Biochemist: The target is a bacterial alkene reductase: MSEPLFEPIVSGALELNNRIVMAPMTRSRASVTGVPSDLAATYYAQRAEAGLIITEGTQPSANGQGYPRTPGMHSPEQIASWRKVTEAVHARGGRIVLQLMHTGRIAHRLNRTVDGPPVAPSAIRAAGQMYTDALGLQDHSMPRALATEEIPSVIDEYRQATINAMLAGFDGVELHGANGYLPMQFLASNSNRRTDHYGGTVQNRARLVIETLEAMADGAGSASRIGLRVSPGNTFNDIQENDPLDLYPYLAKAINPLGLAYLHVQRSGKLPQQEQTFDPIALMRTHFTGPIIATGGFDRESANELLSLGQADMIGFARPFIANPDLVRRFRTAALLAQPDPTTFYTPGPKGYTDYPDSTSSEAA

The starting minibinder is: SSITPAEFLEVLQREWPEFREDRRRRGDEDSSPRSEEGRDAAILAAYEAFLRRLGKYSDEQIERFAAQLRWSLRLQ

This is the structural model for those sequences.
Amino acid sequence: MSEPLFEPIVSGALELNNRIVMAPMTRSRASVTGVPSDLAATYYAQRAEAGLIITEGTQPSANGQGYPRTPGMHSPEQIASWRKVTEAVHARGGRIVLQLMHTGRIAHRLNRTVDGPPVAPSAIRAAGQMYTDALGLQDHSMPRALATEEIPSVIDEYRQATINAMLAGFDGVELHGANGYLPMQFLASNSNRRTDHYGGTVQNRARLVIETLEAMADGAGSASRIGLRVSPGNTFNDIQENDPLDLYPYLAKAINPLGLAYLHVQRSGKLPQQEQTFDPIALMRTHFTGPIIATGGFDRESANELLSLGQADMIGFARPFIANPDLVRRFRTAALLAQPDPTTFYTPGPKGYTDYPDSTSSEAA
Amino acid sequence: SSITPAEFLEVLQREWPEFREDRRRRGDEDSSPRSEEGRDAAILAAYEAFLRRLGKYSDEQIERFAAQLRWSLRLQ
């Protein structure tokens, strides 16, 4: 019998060969207009033995871009380029979902092709800095608060991008509701000071996420192809949550009837500045009834342990997948893992992207 | 003084391999179990110290290199 990590699973409409998930990781190889690199098909196909690939964060609209050279899913050229990626992954028997990432206030004007400020639930600048190709690190731009009447248009960006993702051949779509991006900016009390039906109470702050998931399910033709990523208690990108033990149980219960493919829980390891006072994976497992992907600091042993305990159904791996295209085989054989080179996480070109050798290559030694 | 992103990348690609070798020789590699963020912070501090020992860069340049590397260690 194989270890739980290597057993197949059906997650909504997703038929996965194992429980190993390639977590979403920004790689900044897209063109200035958000077209995926010609290398992206090679990059993702090299890793297609993963039970599921979740792509790098992909903006649903030009206005959703905050980082330099991130891909989009809002133009015909982007759809055509992503189709090459999905075809290459599927040719190797893999499964791939597109992560939609609207960065909201986590942005700088120099990284964007649209005029005007980034949008957010409230006009509150995030602390910290954003890398720009033109000037290096710059403070985040001051955002503009979305008017109430603009919110349906933002939700429609996600609906249309989901339609585009299905046309491009993706197996599903993930809403990035974690790490301080636009959906989490609505969830968190420090970034959402709205007085309309999208702010204040737990119910109101969760409303954008729920309505967006419904719109994405409509765009995909089924909620069984839609995932949600959350990071309860995470302070990344200047988030501060006053009431995560009220908000996240409410959100989990509200989305249970939607029939989502999965809930993806990123646990925070932000130290030394802050300690987590609750287990975000256990919190969501208690209240969400569907499949759970758990991501954050797992290795083969800890992944198998969590699966055996029933605390998650799938395990996400980030940095290991950068350096180890054959990570699944390395786990099966207990092979040594290559260590990723952080100097090439966000640089252009094949170095540190498509050129990591597998465990059978002499270059790997 | 201000550096361009291209100058930052050139410095990083030149100095990072030398830093990793220096860290190995000094026996400063992180062998203790720690969170990924804790290991990143320790490596960043060590790289700053390495750049200071080289004597090639101003304090301002080192601060900018370190800040950009810290940003780069974040996988989104």

Structural biologist: All structures and effects on binding here are computed predictions rather than measurements.

Biochemist: What does Arg74Ala do in the binder's third helix?

Structural biologist: This variant is predicted to bind much more tightly and becomes the baseline. Arginine lies against target Phe236 and hydrogen-bonds to Asn237 and Tyr346; alanine only grazes Phe236 and Lys270. Neighbouring binder Leu75 changes partners, so the smaller side chain may let the helix end settle differently.

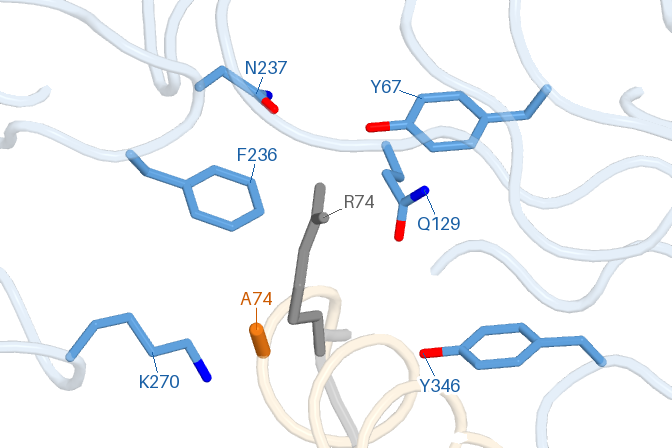
Arg74Ala near Phe236 and Asn237, with the old side chain gray, the new orange and target residues blue. The close-ups each come from a single predicted structure, whose polar contacts are dashed; the description keeps to bonds found in a majority of the models.

Biochemist: And Trp16Gln/Gln76Ser?

Structural biologist: It is predicted to bind far more weakly. In the baseline, first-helix Trp16 covers target Pro342 and Thr343, while the binder's terminal Gln76 meets target Met25, Thr26, Phe345 and Tyr346. Shrinking both probably sacrifices packing, but the variant cannot be placed reliably.

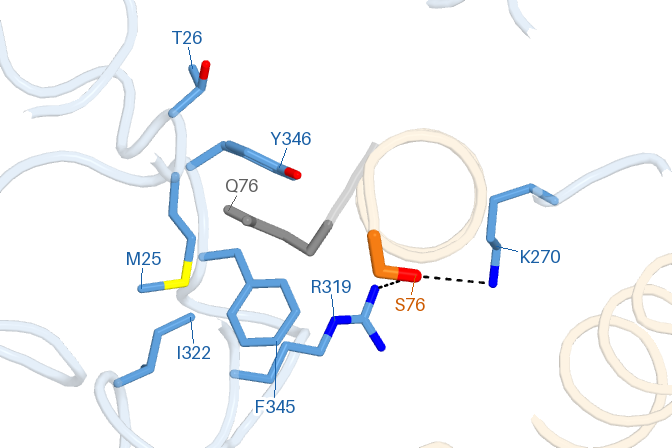
Gln76Ser beside target Met25, Thr26 and Phe345.

Biochemist: What about Glu37Ile/Leu69Val?

Structural biologist: Much weaker binding is predicted, with no dependable structure. Second-helix Glu37 lies along target Gly269 to Leu271, making a hydrogen bond that isoleucine's side chain cannot. Third-helix Leu69 touches target Pro342, which valine might not reach. Either edit could be responsible.

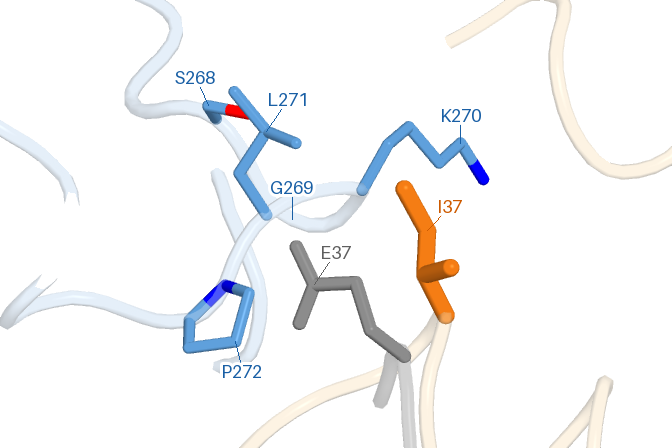
Glu37Ile, overlaid on the baseline pose, by target Gly269, Lys270 and Leu271.

Biochemist: How does Pro5Phe/Asp40Gln fare?

Structural biologist: This pair is expected to bind far more weakly, and its placement is uncertain. First-helix Pro5 nestles against target Tyr131, Asp133, Leu135 and Gly136, where phenylalanine may be too bulky. Second-helix Asp40 forms a salt bridge with target Arg319, which neutral glutamine cannot preserve.

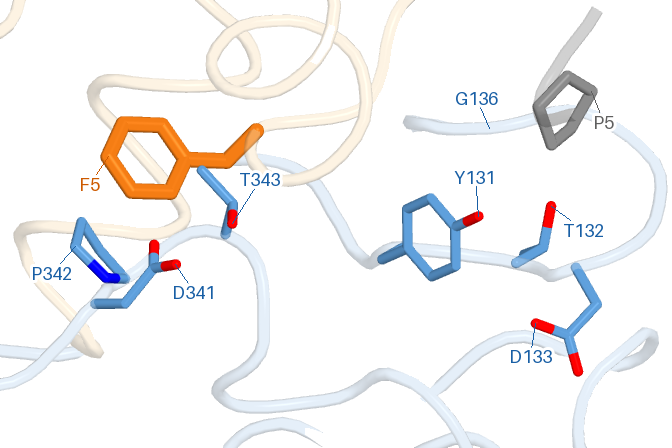
Pro5Phe, overlaid on the baseline pose, near target Tyr131 and Asp133.

Biochemist: What happens with Pro17Ala/Ser72Ile?

Structural biologist: Predicted binding is much tighter, so both edits join the baseline. Third-helix Ile72 keeps serine's backbone hydrogen bond to target Tyr346 and adds packing against Pro342, plausibly because a hydrophobic side chain suits those rings. Binder position 17 has no consistent target contact either way, though replacing proline could help the fold.

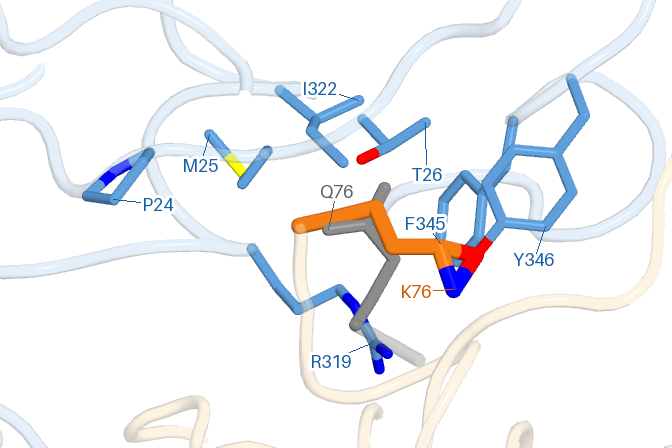
Ser72Ile with target Pro342, Phe345 and Tyr346.

Biochemist: And Leu9His/Leu75Gln/Gln76Ile?

Structural biologist: The variant is predicted to bind more tightly, and all three edits carry forward. In the first helix, His9 trades leucine's contact with target Tyr131 for a hydrogen bond to the Thr343 backbone. Binder Gln75 hydrogen-bonds to target Tyr67, where leucine only packs. Binder Ile76 sits among target Met25, Ile322, Phe345 and Tyr346, whereas the glutamine just before this edit offers only a backbone bond to Tyr346. That nonpolar pocket seems suited to isoleucine, but no edit can be credited alone.

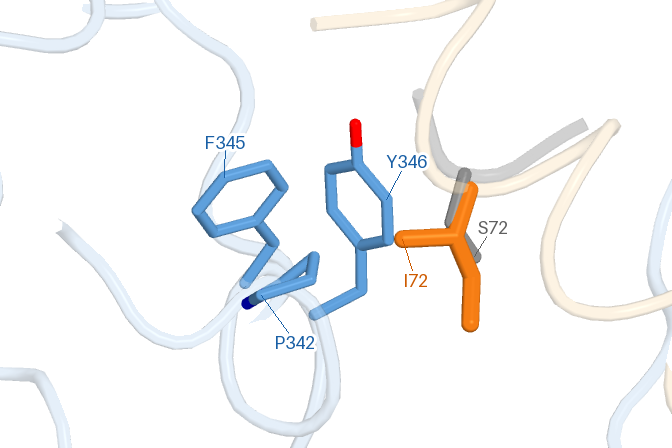
Gln76Ile and Leu75Gln among target Met25, Tyr67 and Tyr346.

Biochemist: What comes of Trp16Tyr/Leu73Phe?

Structural biologist: It is predicted to bind more weakly. Tyrosine retains packing against target Pro342 and Thr343 but lacks the hydrogen bond tryptophan now makes to Asp341. Third-helix Phe73 keeps leucine's contacts with target Arg319 and Pro342. This pair alone cannot tell us which edit matters.

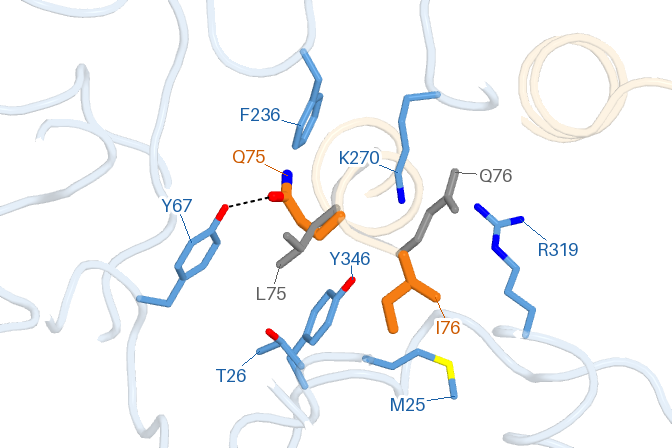
Trp16Tyr beside target Asp341, Pro342 and Thr343.

Biochemist: Suppose three starting residues return, with His9Leu/Ile72Ser/Ile76Gln?

Structural biologist: The prediction is much weaker binding. Binder Leu9 loses the hydrogen bond to target Thr343, and binder Ser72 gives up target Pro342 and Phe345. Glutamine still occupies the terminal pocket and hydrogen-bonds there, which suggests that those bonds do not make up for the combined losses.

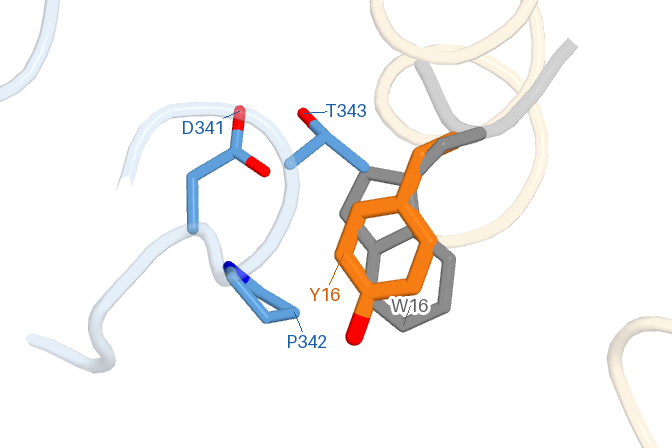
Ile76Gln and Ile72Ser with target Met25, Pro342 and Phe345.

Biochemist: And Trp16Tyr by itself?

Structural biologist: Predicted binding is about unchanged, and the baseline keeps tryptophan. Either ring covers target Pro342 and Thr343, so the bond to Asp341 looks dispensable. That points to Leu73Phe as the likely liability in the earlier pair, although its contacts do not show why.

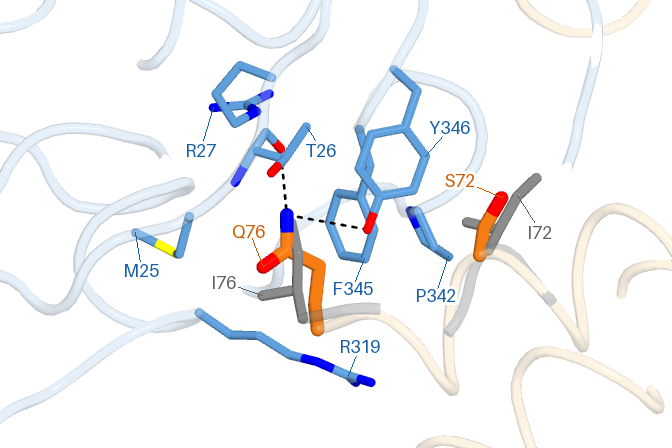
Trp16Tyr alone, near target Asp341, Pro342 and Thr343.

Biochemist: What does Ser35Thr do, in the loop before the second helix?

Structural biologist: This variant is expected to bind more weakly. Serine has no lasting target contact, and threonine merely brushes target Pro272. Farther away, binder Pro5 loses target Asp133 through Leu135, while binder His9 and Gln13 gain hydrogen bonds. No clear local cause emerges.

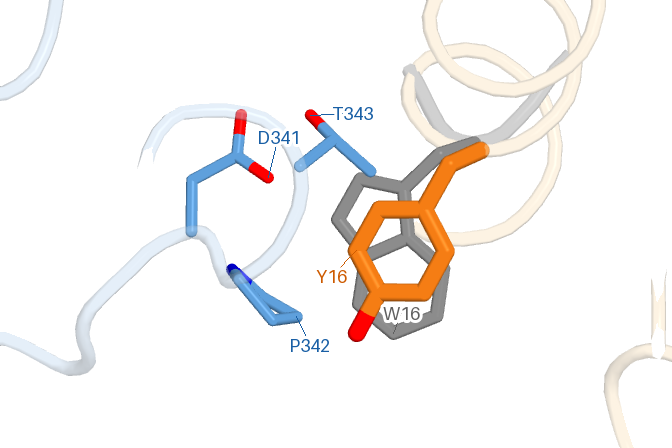
Ser35Thr near target Leu271 and Pro272.

Biochemist: How about Leu44Tyr/Leu73Asp/Ala74Gln?

Structural biologist: Far weaker binding is predicted, without a trustworthy arrangement. Binder Leu44 and Ala74 only skim the target, while binder Leu73 rests against target Pro342. Aspartate would put charge at that nonpolar contact, and the two larger replacements might crowd the interface, but their effects cannot be separated.

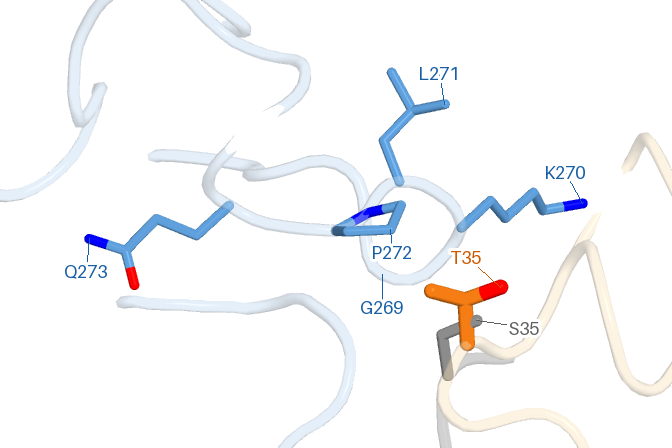
Leu73Asp and Ala74Gln, overlaid on the baseline pose, with target Phe236, Arg319 and Pro342.

Biochemist: And Glu37Lys/Ile76Met?

Structural biologist: Together they are predicted to weaken binding. Lysine loses glutamate's hydrogen bond to the target Gly269 backbone and its packing against Lys270, perhaps through charge repulsion. Methionine occupies isoleucine's pocket but lacks its backbone bonds to target Lys270 and Arg319. Either loss could matter.

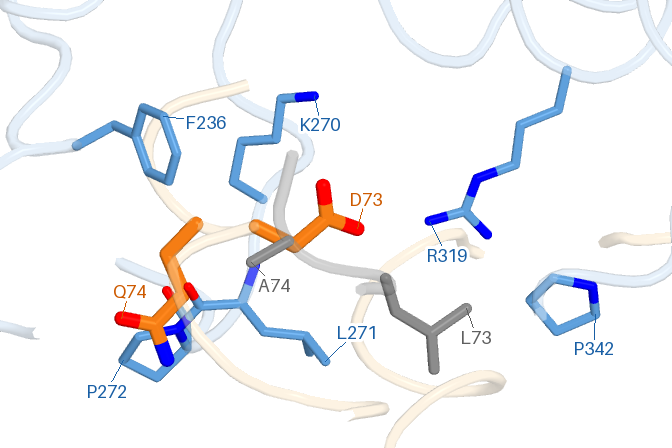
Ile76Met among target Met25, Arg319 and Ile322.

Biochemist: What about Ser31Ile, in the binder's loop?

Structural biologist: It is predicted to bind more weakly, though neither residue consistently touches the target. The first-helix contacts shift as with Ser35Thr, so the effect may be indirect.

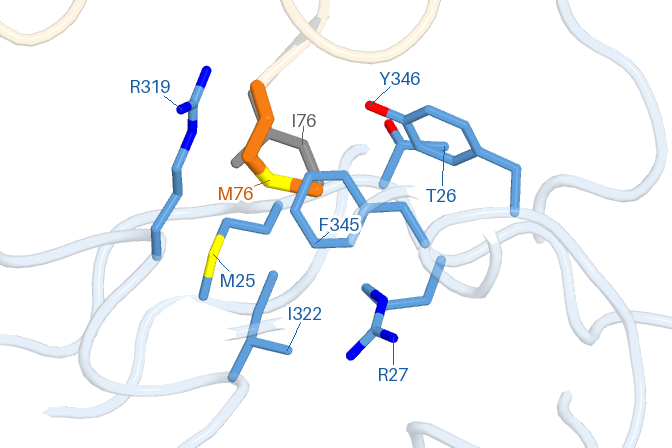
Ser31Ile, with no target residue near enough to draw.

Biochemist: And its neighbour, Ser32Lys?

Structural biologist: Expected binding stays about level, so the baseline stands. Neither side chain engages the target, which may explain the tolerance.

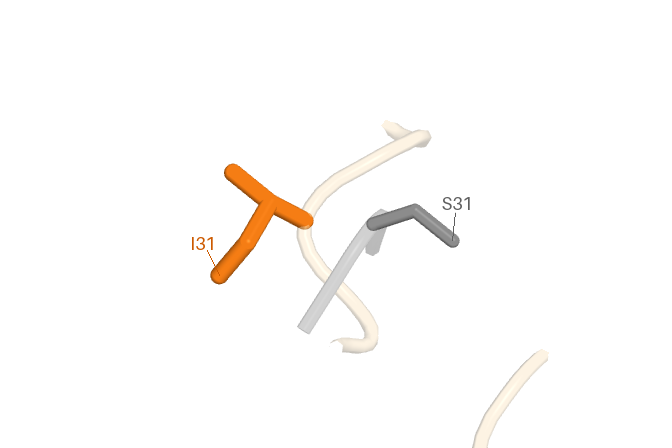
Ser32Lys, with the baseline overlaid on the new pose and no target residue nearby.

Biochemist: Which design comes out best overall?

Structural biologist: The one carrying Leu9His/Pro17Ala/Ser72Ile/Arg74Ala/Leu75Gln/Gln76Ile, predicted to bind much more tightly than the start, with a confidently modelled interface: SSITPAEFHEVLQREWAEFREDRRRRGDEDSSPRSEEGRDAAILAAYEAFLRRLGKYSDEQIERFAAQLRWILAQI

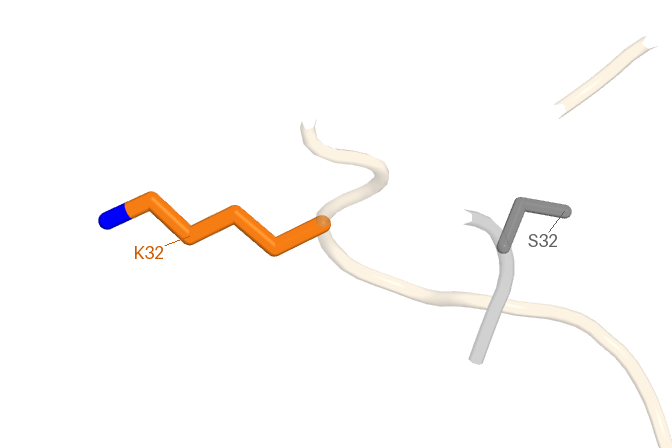
The final complex, with the target pale blue, the binder pale orange and changed side chains as orange spheres.

Biochemist: So what does this target want from a binder?

Structural biologist: The predictions favor aliphatic side chains at binder positions 72, 73 and 76, against the target surface spanning Pro342, Phe345, Tyr346, Met25 and Ile322. They also favor small Ala74, with binder Gln75 hydrogen-bonding to target Tyr67. In the first helix, His9 and an aromatic residue at 16 meet target Thr343. In the second, acidic Glu36 and Asp40 pair with target Arg319, and binder Glu37 meets target Gly269.

Binder Trp71 spans target Tyr67, Met130, Tyr131, Leu137 and Tyr346. The variant Trp71Thr/Gln76Lys, which comes between Pro5Phe/Asp40Gln and Pro17Ala/Ser72Ile, is predicted to bind far more weakly than the Arg74Ala baseline and cannot be placed reliably, perhaps because it removes that ring and puts charge in the nonpolar pocket.

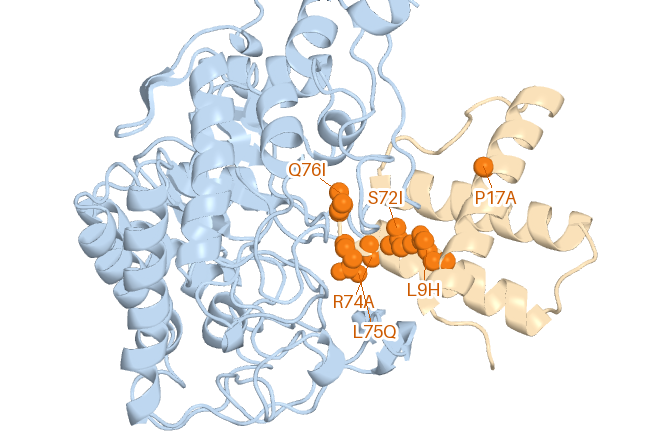
The whole final complex, with the binder's edited side chains as orange spheres.

Structural biologist: The predictions argue against binder Arg74, Ile31 and Thr35. Less certainly, since those edits come in combinations, they also disfavor charge at 73 or 76, phenylalanine at 73, and losing the rings at 16 and 71 or the acids at 37 and 40.